Interviewer: The target is a putative sporulation-like protein from Clostridiaceae.

Target sequence: MIDMSFSLNDLKSMEVIDVSIGAKIGYISDYMIDTNTFRVLSIIVSYGKVSWFFKNNCLEIPWEKIMKIGLDVILVDGSNMDLLLE

Starting nanobody, numbered sequentially like the target: EVQLVESGGGLVQPGRSLTLSCAASGFTSDYLIDGWYRQAPGKQRELVAAIYETDPYYADSVKGRFTISRDNAKNSIYLQMNSLRPEDTALYYCARLDFDSSSDFRVWGQGTQVTVSS

Modelled complex:
């Protein structure tokens, strides 16, 4: 029997894939939580160093853009998001 | 070695149907995303449809008209295209992503031309 629940930390070990371009994006580095409803609003995917002096490529992907959370992969629909242009 | 060969493209009138086929060969894992992408002249390649396990995903522009399917016994991926429109004209590629690999591996076919014109 496959366990279909995951901790937020478990999700960080899964690779995030943007199916709209067929590309691996990276891994979850953080979450945005709505403190009124206690729901996850978005995932933060980072594939660069965070620096006080430099922007890095941090992608905020709304939770509703997640198409599937599998055992080892998170599939997102990156279409119509400007996040991948920079 | 994984190899993908698309077929089924052609010239058709608006409103007609086509079925694209993609024959995959070589060893496959259980961790595959298969998809159809298309590229019109002067445009970037865009997703048409993808399938992971049994779950299909579609671009909004083709939802309700196109159906992706996978036949693991024949190692084949299909795209049924109904109600074709001139804006569907493009070179269609099948693609396979093995996300269990430690490398960023993605295999593309050579493409099959679909032209929708009067």
């Amino acid at each position: 029997m496959i366990d279909m629940s995951f901790s937020l930390n478990d999700l960080k070990s899964m690779e995030v894939i943007d199916v709209s371009i067929g590309a691996k994006i990276g891994y979850i580095s953080d979450y945005m939580i709505d403190t009124n409803t206690f729901r996850v609003l978005s995932i933060i995917v980072s594939y660069g160093k965070v620096s006080w002096f430099f922007k890095n490529n941090c992608l905020e992907i709304p939770w509703e853009k997640i198409m599937k959370i599998g055992l080892d992969v998170i599939l997102v629909d990156g279409s119509n998001m400007d996040l991948l242009l920079e | 070695e994984v190899q993908l060969v698309e077929s089924g493209g052609g010239l058709v009138q608006p409103g007609r149907s086509l079925t694209l086929s993609c024959a995959a060969s070589g060893f496959t894992s259980d961790y595959l995303i298969d998809g159809w992408y298309r590229q019109a002249p002067g445009k970037q390649r865009e997703l048409v449809a993808a399938i992971y396990e049994t779950d299909p995903y579609y671009a909004d522009s083709v939802k309700g008209r196109f159906t992706i399917s996978r036949d693991n016994a024949k190692n084949s991926i299909y795209l049924q295209m109904n109600s074709l429109r001139p804006e569907d004209t493009a070179l269609y590629y099948c693609a396979r992503l093995d996300f269990d690999s430690s490398s960023d591996f993605r295999v593309w076919g050579q493409g099959t031309q679909v032209t929708v014109s009067s």

Designer: All structures and binding effects here are computed predictions, not measurements.

Interviewer: What verdict would you give the binder substitutions Y to D at position 52 and Y to F at position 57?

Designer: Neutral; predicted binding is flat, so the starting design remains our reference. In CDR2, D52 trades contact with target V73 for a salt bridge to K68, which F57 also touches. Gains and losses may cancel.

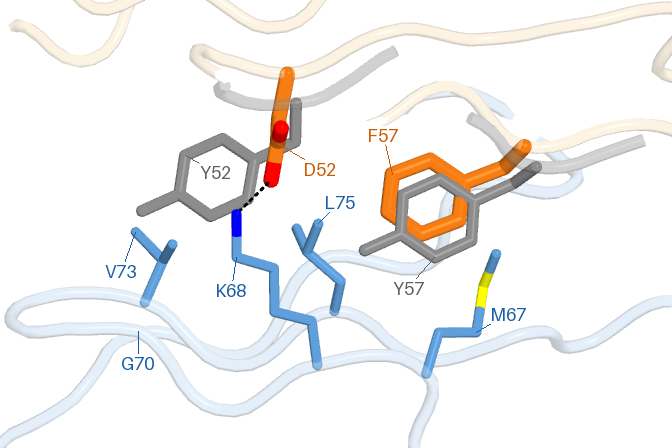
Y to D at position 52 and Y to F at position 57, with old side chains gray, new ones orange, and target residues, including K68 and V73, blue. Here and below, any dashes link polar atoms that lie close in one sampled model; a bond that most other predictions lack is treated as absent in the text.

Interviewer: With Y to F at position 57 and F to L at position 99, is binding tightened or loosened?

Designer: Tightened, by the look of the prediction, and this becomes the reference. F57, lacking the hydroxyl, keeps target M67 and L75 and adds K68. The smaller L99 in CDR3 still meets target I17 and V73. Either could fit this largely hydrophobic surface better.

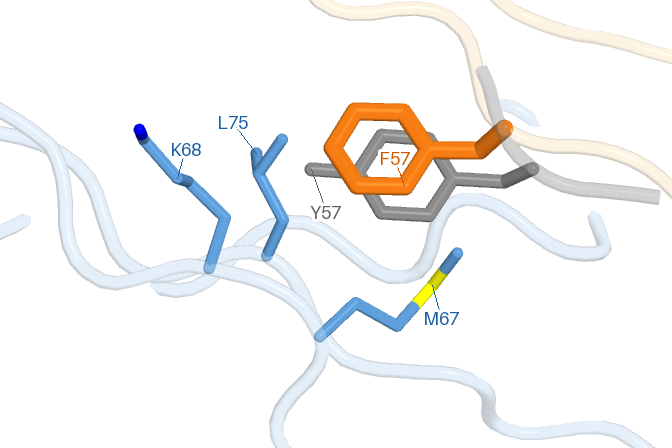
Y to F at position 57, beside target M67, K68 and L75.

Interviewer: Summarise the consequence of Y to N at position 31 with I to L at position 33.

Designer: Essentially unaltered predicted binding; neither is kept. In CDR1, N31 loses the hydrogen bond to target D72, while residue 33 moves from target I17 and L75 to V19. The contacts don't explain why this costs so little.

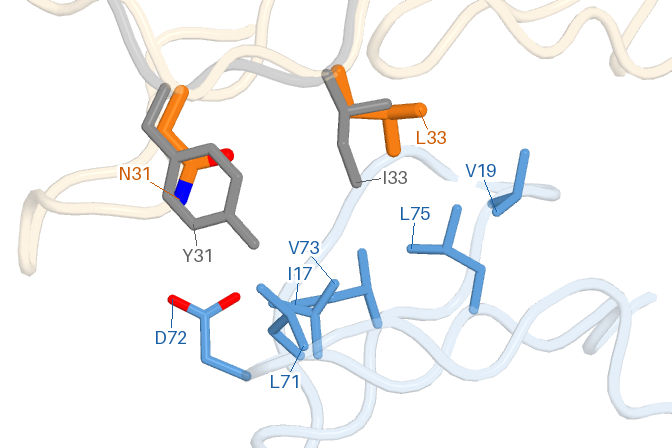
Y to N at position 31 and I to L at position 33, near target I17, V19 and D72.

Interviewer: Say what Y to N at position 52 and S to E at position 103 do to the interaction.

Designer: They loosen it greatly in the model, leaving no reliable placement. Y52 lay against target K68, G70, V73 and L75, and S103's backbone bonded to target K24. Losing the ring may matter, but I can't separate the substitutions.

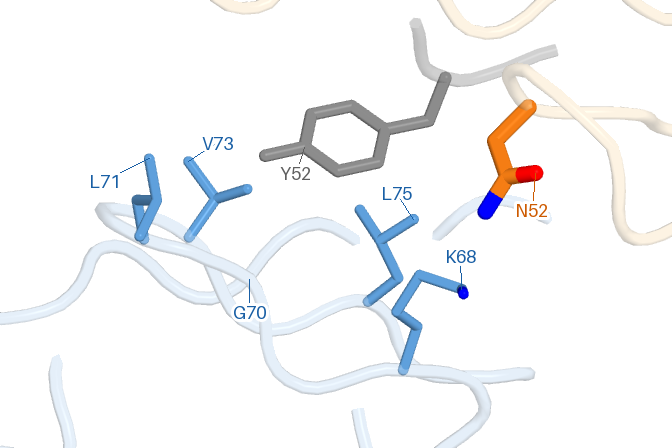
Y to N at position 52, with target K68, V73 and L75.

Interviewer: Do D to E at position 98 and L to F at position 99 compromise recognition?

Designer: Yes, predicted recognition suffers. E98 loses the backbone hydrogen bond to target K24, and binder Y31 lets go of target D72. F99 has the same partners as leucine, so any harm from its bulk may be indirect.

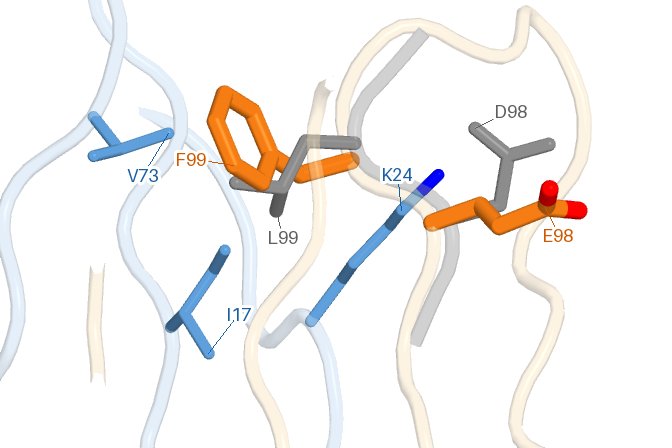
D to E at position 98 and L to F at position 99, near target I17, K24 and V73.

Interviewer: Your verdict on R to T at position 106?

Designer: Favourable; predicted binding goes up, and T106 joins the reference. Arginine bonded to the backbone of target I21 and lay across G22 and A23. Threonine bonds to the backbone of G22 instead. A short, uncharged residue may sit more easily against that strand.

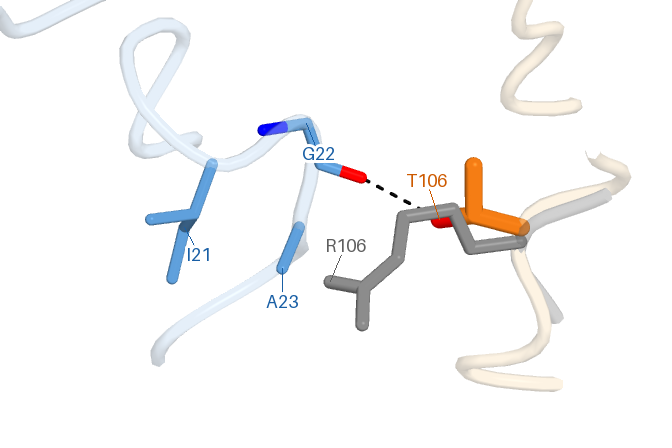
R to T at position 106, beside target I21, G22 and A23.

Interviewer: With Y to N at position 31 and Y to W at position 52, is binding tighter or looser?

Designer: Looser, as modelled. N31 gives up target D72, while W52 keeps tyrosine's partners and binder E53 gains a salt bridge to target K68. N31 was tolerated in an earlier pairing, so tryptophan's bulk is a suspect, though unproven.

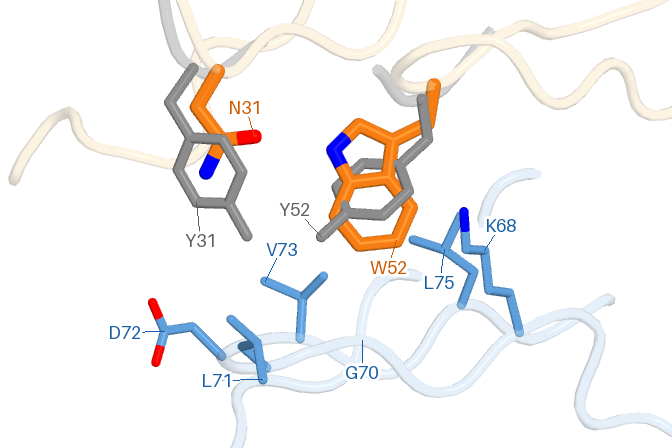
Y to N at position 31 and Y to W at position 52, near target K68, D72 and V73.

Interviewer: Summarise the effect of L to W at position 97.

Designer: Greatly reduced predicted binding. Leucine nestled against target I17, A23 and K24; tryptophan touches I17 and G22. Binder L99 also loses target I17, and framework Y37 loses its bond to target G22. The large ring probably crowds its neighbours out of place.

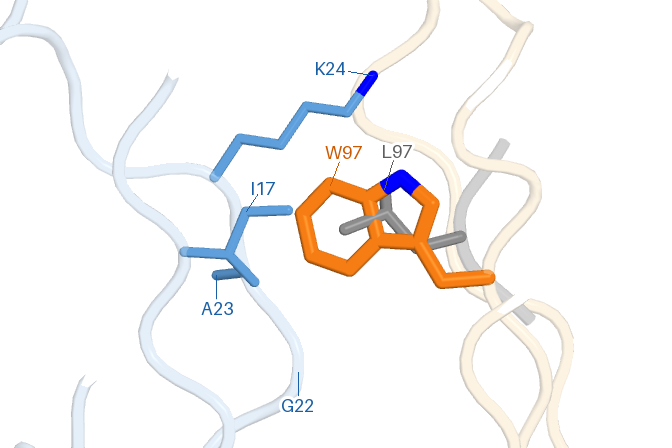
L to W at position 97, among target I17, G22, A23 and K24.

Interviewer: What do D to Y at position 98 and S to E at position 101 do to the interaction?

Designer: They loosen it in the prediction. Both old residues bonded to target K24 through their backbones, and neither replacement holds a lasting contact. The larger side chains may reshape CDR3.

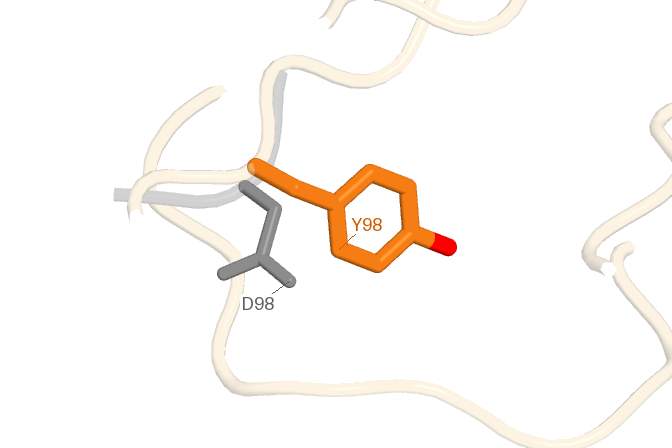
D to Y at position 98, with no target residue near enough to show.

Interviewer: Does S to F at position 103 compromise recognition?

Designer: No, predicted recognition is about the same, and the reference stands. The hydrogen bond to target K24 survives, presumably because it uses the binder's backbone, while the ring adds no contact.

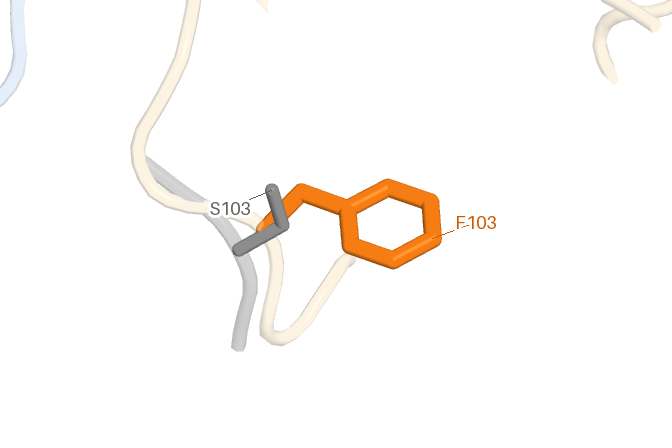
S to F at position 103, with no target residue within drawing range.

Interviewer: What verdict for L to Q at position 97 with D to W at position 104?

Designer: Unfavourable; computed binding goes down. W104 removes a negative charge near target E15 and rests on K24. But polar Q97 meets only target G22, and binder D98 and S101 lose their bonds to target K24. Those losses may outweigh any relief from repulsion.

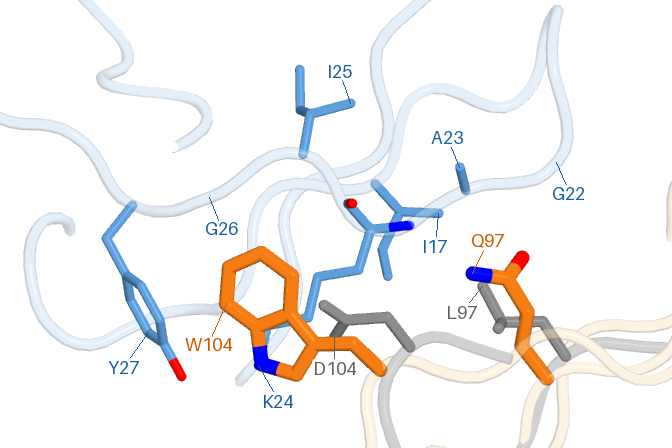
L to Q at position 97 and D to W at position 104, near target I17, G22 and K24.

Interviewer: Do Y to V at position 31 and D to E at position 55 tighten or loosen binding?

Designer: They loosen it, going by the model. E55 preserves the salt bridge to target K68, but V31 has neither the reach nor the hydroxyl to hold target D72. Binder Y52 also slips off target G70. Either substitution could contribute.

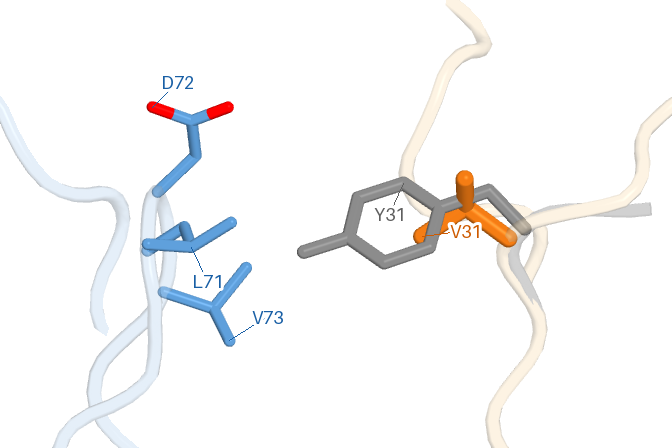
Y to V at position 31, with target L71, D72 and V73.

Interviewer: Summarise Y to P at position 31 with I to V at position 33.

Designer: Reduced predicted binding. P31 loses target D72, and the shorter V33 only grazes target I17 and L75. Binder L99 and S101 lose contacts too, suggesting that changes in CDR1 spread to CDR3.

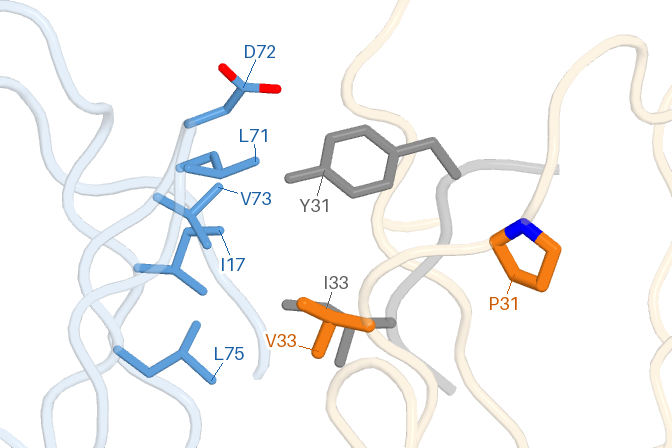
Y to P at position 31 and I to V at position 33, near target I17, D72 and L75.

Interviewer: Say what D to P at position 98 and T to A at position 106 do.

Designer: They tighten the modelled interaction, and both enter the reference. P98 keeps the backbone bond to target K24, while A106 sits against target G22, bonding backbone to backbone. Binder D104 pairs likewise with target K24, and binder F105 reaches target A23, though binder Y37 and L97 shed some contacts. Proline may steady the loop while alanine lets it approach the strand, but neither is isolated.

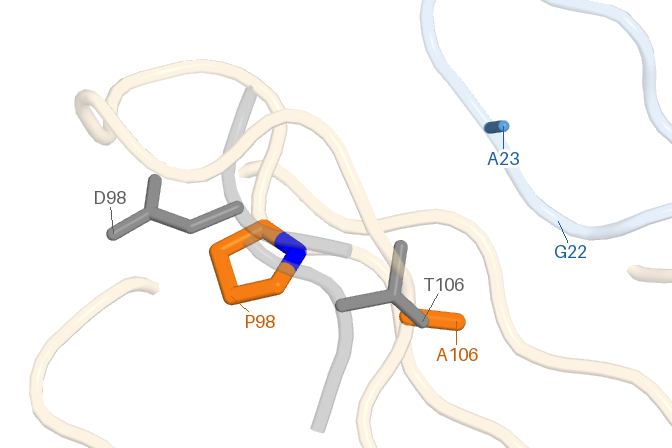
D to P at position 98 and T to A at position 106, with target G22 and A23.

Interviewer: Do Y to K at position 52 and D to I at position 55 compromise recognition?

Designer: Yes, severely, in the prediction. K52 gains a salt bridge to target D72 but keeps only V73 from the ring's packing. I55 cannot pair with the charge on target K68, and binder I33 loses target I17 and L75. One new charge pair apparently cannot replace all that.

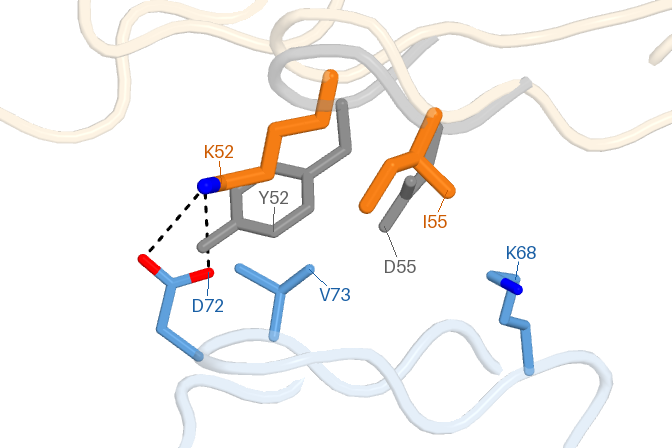
Y to K at position 52 and D to I at position 55, near target K68, D72 and V73, with the old binder overlaid on the new pose.

Interviewer: Your verdict on L to W at position 97 with D to E at position 104?

Designer: Strongly unfavourable; predicted binding falls steeply. E104 keeps its backbone bond to target K24 but loses the salt bridge to K49. Binder L99 again loses target I17, as in the trial of W97 alone, so tryptophan is the likely main cause.

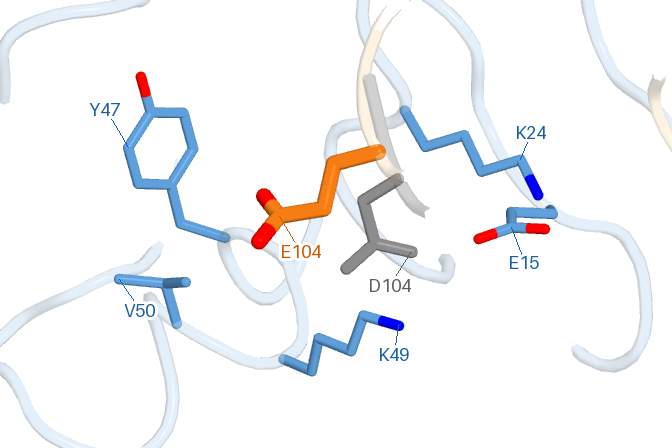
D to E at position 104, near target E15, K24 and K49.

Interviewer: With Y to E at position 52, is binding tightened or loosened?

Designer: Loosened, as predicted, and the binder shifts. Glutamate bonds to the backbone of target L71, D72 and V73, but leaves K68 and L75 and approaches D72's like charge. Binder Y31 and I33 also lose contacts. Extra hydrogen bonds seem a poor exchange for the ring.

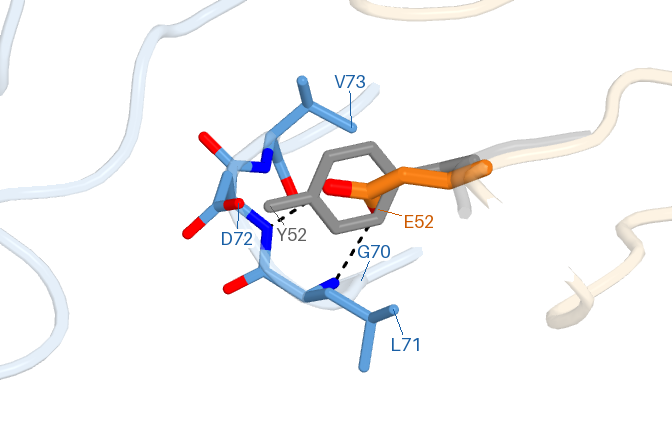
Y to E at position 52, near target L71, D72 and V73, with the old binder overlaid on the new pose.

Interviewer: Summarise F to E at position 57 with L to D at position 97.

Designer: Greatly reduced predicted binding, with no dependable bound arrangement. F57 covered target M67, K68 and L75, and L97 met target A23 and K24. Burying acids at those sites is probably costly, though I can't apportion the loss.

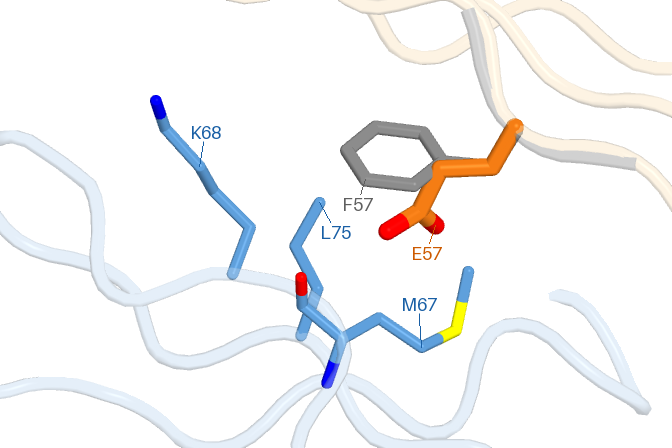
F to E at position 57, near target M67, K68 and L75, with the variant overlaid on the earlier design's pose.

Interviewer: Which design ranks best overall?

Designer: The reference carrying F57, P98, L99 and A106. It is predicted to bind far better than the start, with moderate confidence in its interface.

Its sequence: EVQLVESGGGLVQPGRSLTLSCAASGFTSDYLIDGWYRQAPGKQRELVAAIYETDPFYADSVKGRFTISRDNAKNSIYLQMNSLRPEDTALYYCARLPLDSSSDFAVWGQGTQVTVSS

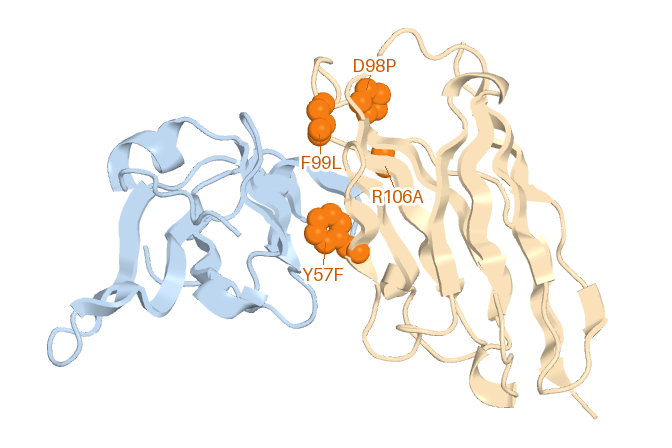
The whole final complex, with the target pale blue, the binder pale orange and side chains that differ from the start as orange spheres.

Interviewer: What does this target want from a binder?

Designer: The predictions favour hydrophobic cover for target I17, M67, V73 and L75, supplied by binder I33, Y52, F57 and L99. Around that, they favour an acid at binder position 55 for target K68 and, less certainly, tyrosine at 31 for target D72.

Along target G22 to K24, they favour a CDR3 that bonds through its backbone, with leucine at 97, proline at 98 together with a small residue at 106, and D104 also reaching target K49. Position 103 accepts serine or phenylalanine.

They argue against tryptophan at 97 and glutamate at 52. From paired substitutions only, they also caution against polar residues at 97, an acid at 57, losing the acid at 55, and larger side chains at 98 and 101.